Client: The target is a DUF7668 domain-containing protein from Bacillota.

Target sequence: MNIEQQIKNGVKEIVELLVKEEYRKLEEMNKIGVLTASELSEAILQYGEKLTLPPNQFFDEMDIFKLDNSQKYSEEYSIDFELWSNNRKSDLTLSCEATVNEKNEVNVTIYSVHVL

Starting minibinder: MSRADEVFERIDRLAERYLLRLRRLKEKRKNGGAEDSAELRRKMERLTFHFDPDFLRLLERAKEDGELDPDDIVEIFSRRARFRRLIAEVMRQ

Predicted structure:
Amino acid sequence: MNIEQQIKNGVKEIVELLVKEEYRKLEEMNKIGVLTASELSEAILQYGEKLTLPPNQFFDEMDIFKLDNSQKYSEEYSIDFELWSNNRKSDLTLSCEATVNEKNEVNVTIYSVHVL
Amino acid sequence: MSRADEVFERIDRLAERYLLRLRRLKEKRKNGGAEDSAELRRKMERLTFHFDPDFLRLLERAKEDGELDPDDIVEIFSRRARFRRLIAEVMRQ
């Protein structure tokens, strides 16, 4: 599975867990990086609408940015993905980082959730 | 790598992520994509608004880990000042 598809699959897994409000599971899986489960849940609750799953094809449309020379990893990426609420695209944006190790294994973690 | 060096790197990566996202929006404004120029500018402004809160979260987490001396704190805020200047350059029309 290529790096881009691994990134998309990782973001999809995160979004599915966010929709299910499984913040502690995300934390246990080490997917929430600099955030705590409490900070993540509060950011989403403050938005005030229930998250819903996007159409599956929407996971092909995320913005992926490759970062310049990583010292720790083979490659690093930043991802922006617009979350959905009430079965429509919202301005609440999930931002993730992705790291690629020497075995081309991708790890995706949440960096922030912000209204843009 | 020391604990402080790890924090400096995380801050640099934060800034790089913000600059890349801002530059992408600026290019979209030039190219006349699906969204109009004024809406893209407002997205850029909202994005820049979030930098300091995200920076402060990183700093607060690093301070809780207990490995930063006063010189490290000075360096961290010096980096923030540099990144804010770079962001301001991108935000110029």

Consultant: Every structure and binding effect here is computed, not measured.

Client: In binder helix 1, Lys28 forms a salt bridge with target Asp63; helix 2's Glu39 has no steady contact. What is the verdict on K28R+E39R: tighter, looser or the same?

Consultant: About the same, by prediction. Arg28 keeps the bridge and Arg39 finds no lasting partner, so we keep the starting design.

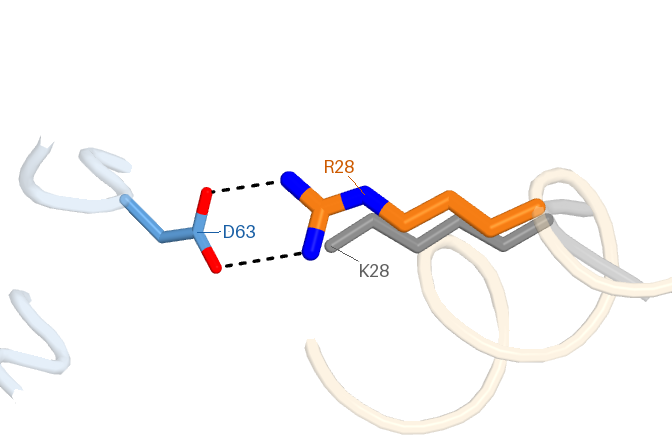
K28R beside target Asp63, with the old side chain gray, the new one orange and target residues blue. The close-ups each come from a single predicted structure, whose polar contacts are dashed; the description keeps to bonds found in a majority of the models.

Client: Helix 1's Arg24 also bridges to target Asp63, rests on Phe65 and hydrogen-bonds to Ile64's backbone. Is R24K+K28R predicted to improve on the working design?

Consultant: No, it is roughly equal. Lys24 loses the backbone bond and Arg28 only grazes Asp63, but the bridge and packing retained at 24 may suffice.

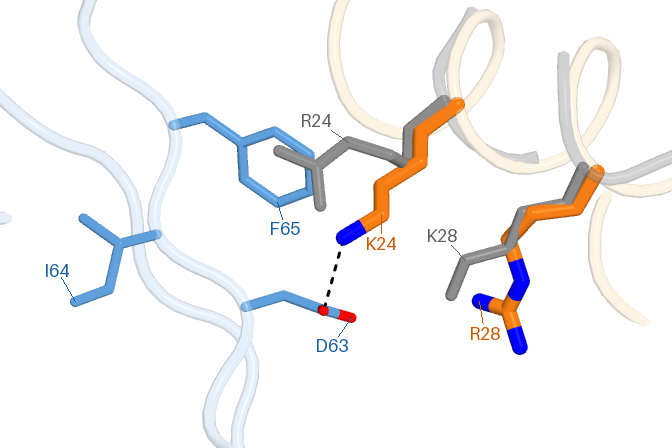
R24K+K28R with target Asp63, Ile64 and Phe65.

Client: Helix 1's Arg17 lies against target Leu67, Ser78 and Tyr111 and pairs with Glu97; binder Tyr18 brushes Tyr111 and His114. What does R17P+Y18V do to the complex?

Consultant: It greatly weakens it in the model. Pro17 touches Glu97 and Tyr111 without a salt bridge, and Val18 skims Tyr111. Proline probably also distorts the helix, as binder Arg13 and Glu16 lose contact with target Leu67.

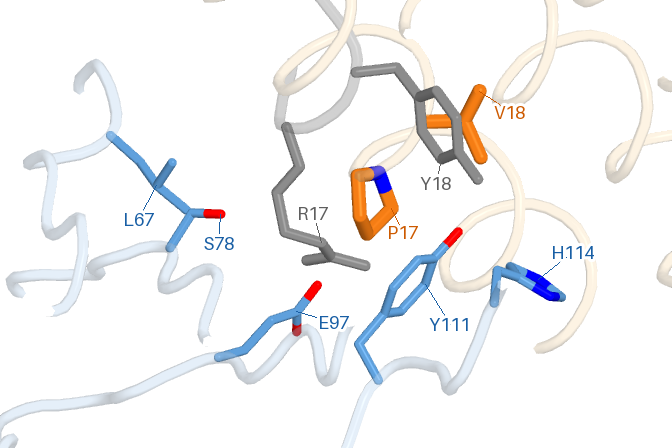
R17P+Y18V near target Glu97, Tyr111 and His114.

Client: Binder Glu16 touches target Leu67 and bonds to Asp68's backbone, close to that residue's negative charge. Does E16L+R17K weaken or strengthen binding?

Consultant: It strengthens predicted binding and becomes the working design. Leu16 offers Leu67 a hydrophobic partner without repelling Asp68, while Lys17 keeps the packing and bridges to both target Glu76 and Glu97. Either mutation could be responsible.

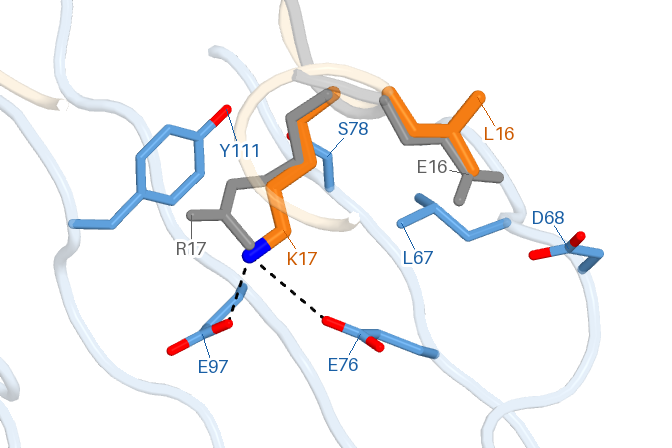
E16L+R17K with target Leu67, Asp68, Glu76 and Glu97.

Client: Binder Arg24 still meets target Asp63 and Phe65, while helix 2's Asp52 has no regular partner. Is R24K+D52Q tighter, looser or the same?

Consultant: Much the same, as modelled. Lys24 touches both residues without the salt bridge, and Gln52 stays unengaged. A positive charge near Asp63 may be enough.

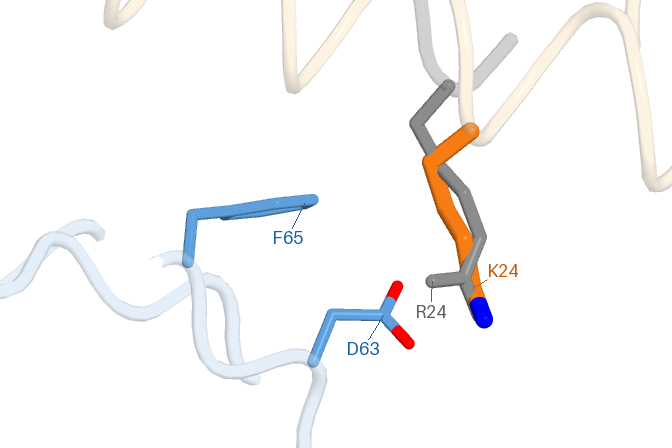
R24K with target Asp63 and Phe65.

Client: Binder Leu16 contacts target Leu67, and helix 2's Arg46 lies against the terminal Leu116, bonding to its backbone. Is L16Q+R46N a predicted improvement?

Consultant: No, about level. Gln16 touches Leu67 and Asp68, and Asn46 preserves both interactions with Leu116, suggesting that 46 can do without a positive charge.

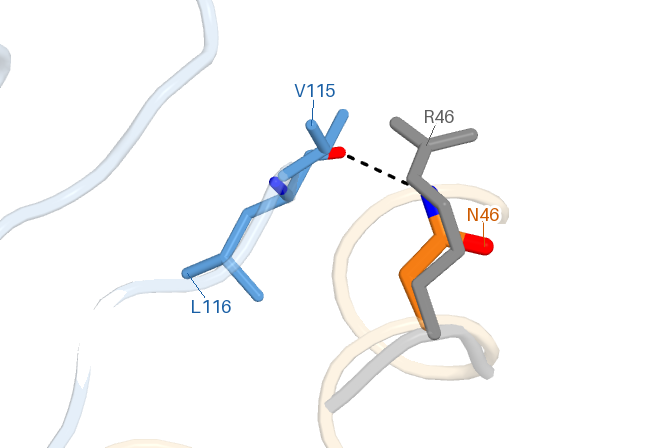
R46N beside target Val115 and Leu116.

Client: Helix 1's Arg21 rests on target Phe65, bridges to Asp80 and hydrogen-bonds to Ser95 and Tyr111. How does R21H+R24M, which also replaces Asp63's partner, affect the complex?

Consultant: The model weakens it sharply. His21 reaches only Asp80, with a hydrogen bond, and Met24 keeps only Phe65. Losing both salt bridges to this acidic strand surface is the likely cost.

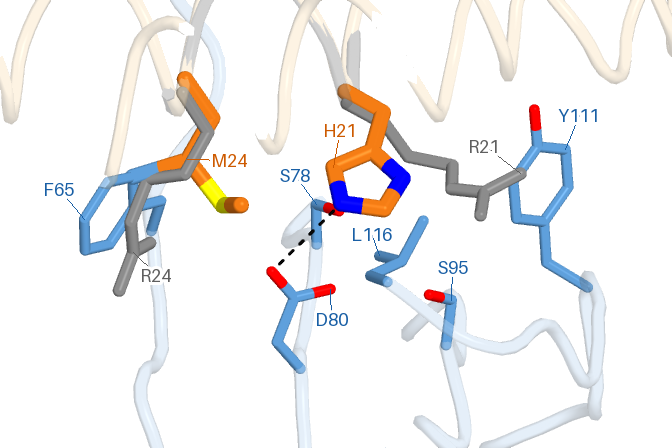
R21H+R24M, with the old binder laid onto the new pose, near target Phe65, Asp80, Ser95 and Tyr111.

Client: Helix 1's Leu14 sits against target Tyr111. Does L14Y+R24I, again changing the arginine at Asp63, weaken or strengthen binding?

Consultant: It weakens predicted binding. Tyr14 still meets Tyr111 and Ile24 still meets Phe65, but the Asp63 bridge goes, as does binder Leu16's contact with Leu67. The missing charge may matter, though the tyrosine could contribute.

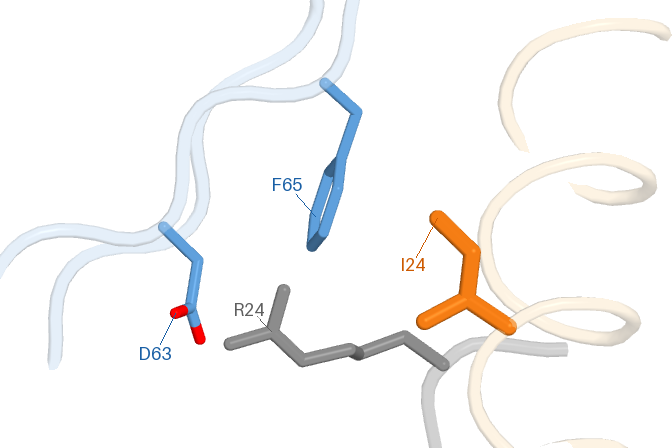
R24I with target Asp63 and Phe65.

Client: In helix 2, Lys43 pairs with target Glu82 and Leu58 grazes Val34. Your verdict on K43A+L58F?

Consultant: Far looser, by prediction. The model cannot place this binder reliably, so its contacts are unknown. Alanine cannot form a salt bridge and phenylalanine might crowd its neighbors, but both explanations are guesses.

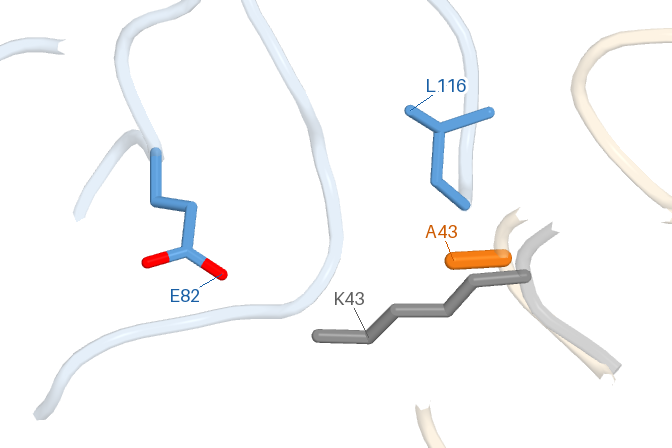
K43A near target Glu82 and Leu116, with the variant laid onto the earlier design's pose.

Client: Helix 2's Asp54 touches and hydrogen-bonds to target His114. Is R21N+D54Y, which also replaces Asp80's partner, expected to beat the working design?

Consultant: No, it is a large step backward, with no trustworthy binding arrangement. Asparagine lacks arginine's reach and charge, and tyrosine may be too bulky beside His114; their effects cannot be separated.

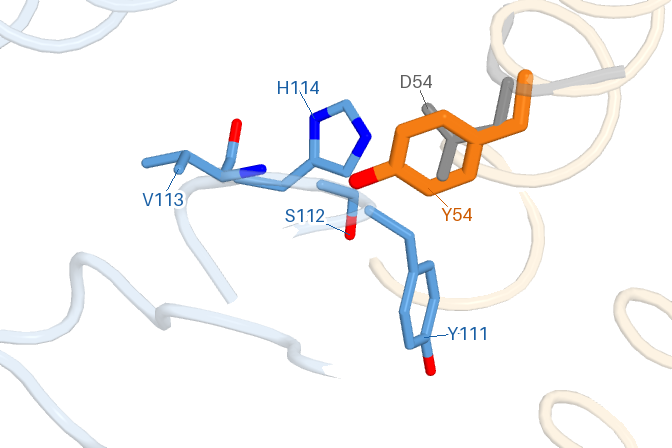
D54Y near target Tyr111 and His114, with the variant laid onto the earlier design's pose.

Client: Helix 1's Arg13 touches target Leu67, bonds to Asp68's backbone and bridges to Glu76; binder Arg46 holds Leu116. What does R13L+R46V do to the complex?

Consultant: It weakens it substantially in the prediction. Leu13 hardly reaches Leu67 or Glu76, and Val46 touches Leu116 without the hydrogen bond. Both sites probably want a side chain that can donate such bonds.

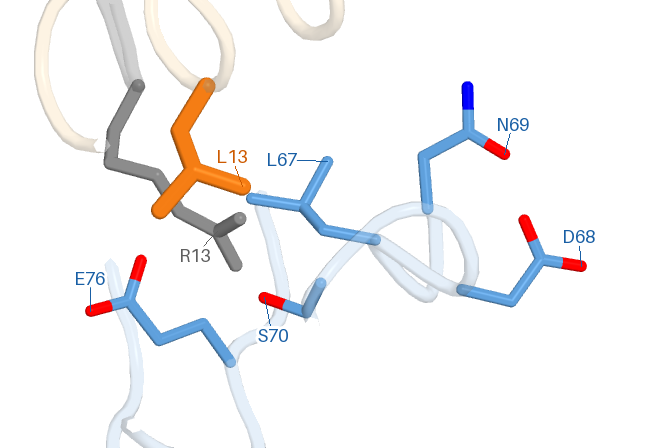
R13L with target Leu67, Asp68 and Glu76.

Client: Does R24V+R46D, replacing the arginines at target Asp63 and Leu116, weaken or strengthen binding?

Consultant: It weakens modelled binding. Val24 retains only Phe65, and Asp46 scarcely meets target Val115 and Leu116. Besides the lost Asp63 bridge, aspartate may be repelled by the chain's terminal carboxylate.

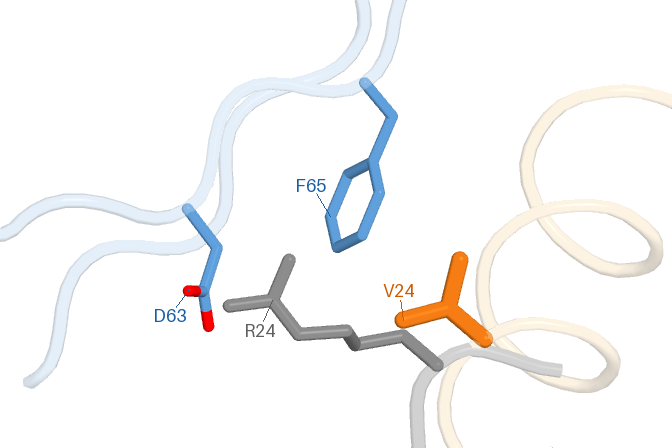
R24V with target Asp63 and Phe65.

Client: Helix 1's Glu9 only brushes target Gln71, and binder Lys28 now barely reaches Asp63. Is E9Y+K28R tighter, looser or the same?

Consultant: Tighter, by prediction, so this is the new working design. Tyr9 lies against the target loop at Gln71 and Lys72, hydrogen-bonding to Gln71's backbone and to Glu76. Arg28 bridges to Asp63, and binder Glu6 gains a bridge to Lys72. Earlier pairs containing K28R changed little, which points toward the tyrosine without isolating it.

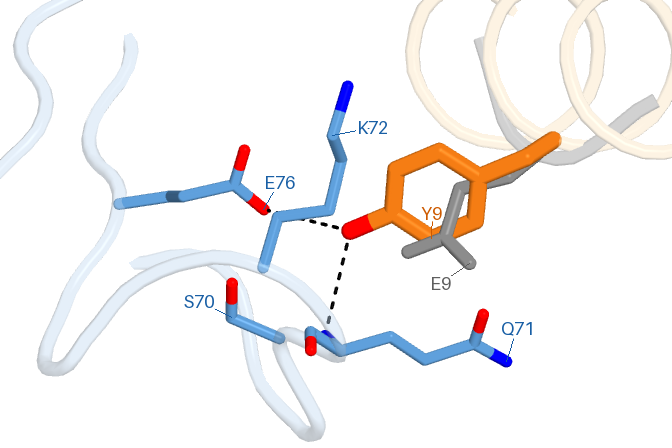
E9Y with target Gln71, Lys72 and Glu76.

Client: Helix 1's Arg10 skims target Val34, and binder Arg21 keeps its network around Asp80. Is R10N+R21L a predicted improvement?

Consultant: No, a major setback. Asn10 has no stable contact, and Leu21 touches Phe65 and Asp80 but makes no polar bonds. Every design replacing Arg21 fares much worse, suggesting that packing cannot substitute for its charge and hydrogen bonds.

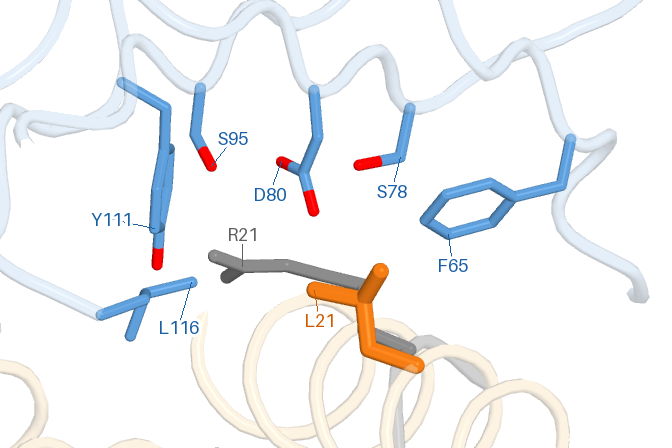
R21L with target Phe65, Asp80, Ser95 and Tyr111.

Client: Binder Leu16 rests on target Leu67, while helix 2's Pro53 makes no consistent contact. What does L16Q+P53Q do to the complex?

Consultant: It markedly weakens it in the model. Gln16 keeps Leu67 and bonds to Asp68's backbone, and Gln53 finds no partner, so their contacts don't explain the drop. L16Q was tolerated earlier, and binder Arg57 and Arg61 now lose their packing on target Val34, so the proline may help shape helix 2.

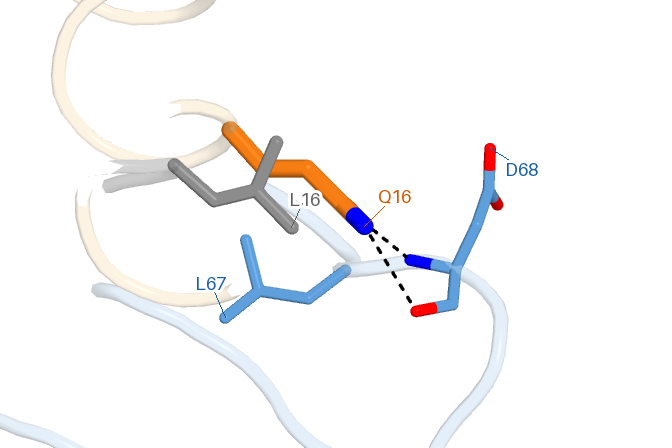
L16Q with target Leu67 and Asp68.

Client: Helix 1's Glu6 pairs with target Lys72, and binder Arg13 engages Leu67, Asp68 and Glu76. Does E6K+R13M weaken or strengthen binding?

Consultant: It weakens predicted binding. Lys6 loses contact, plausibly through repulsion from Lys72, and Met13 touches only target Asn69. Binder Tyr9 also loses its hydrogen bonds, suggesting that these neighbors hold the loop together.

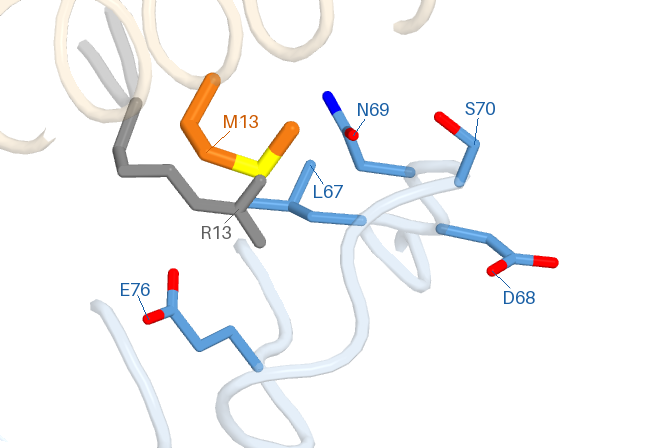
R13M near target Leu67, Asp68, Asn69 and Glu76.

Client: Which design comes out best overall?

Consultant: The one carrying E9Y+E16L+R17K+K28R. It is predicted to bind far better than the start, with a confidently modelled interface.

Final sequence: MSRADEVFYRIDRLALKYLLRLRRLKERRKNGGAEDSAELRRKMERLTFHFDPDFLRLLERAKEDGELDPDDIVEIFSRRARFRRLIAEVMRQ

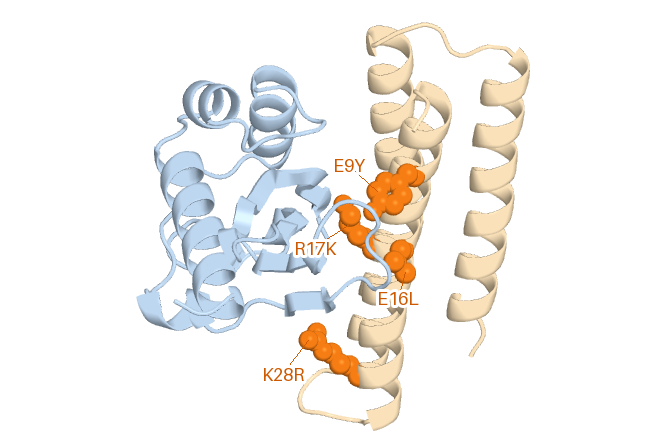
The whole final complex, with the target pale blue, the binder pale orange and side chains that differ from the start as orange spheres.

Client: What does this target want from a binder?

Consultant: The predictions favor long, positive side chains along helix 1, facing the target's acidic strands: Arg13 at Glu76, Lys17 at Glu97, Arg21 at Asp80, and arginine or lysine at 24 and 28 near Asp63. Binder Leu14, Leu16 and Leu20 pack against target Tyr111, Leu67 and Phe65, while Tyr9 and the acidic Glu6 suit the loop around Lys72.

On helix 2, they favor a hydrogen-bond donor at 46 for target Leu116, and keeping Lys43 for Glu82 and Asp54 for His114. Binder Leu47 and His50, at the target's C-terminal end, and Arg57 and Arg61, near Val34 and Glu39, complete the interface but go untested.

They disfavor uncharged replacements at binder positions 13, 21 and 24, proline at 17, valine or aspartate at 46, lysine at 6, and possibly losing Pro53 or adding bulk at 54 or 58. Because the mutations come in pairs, each preference is an inference.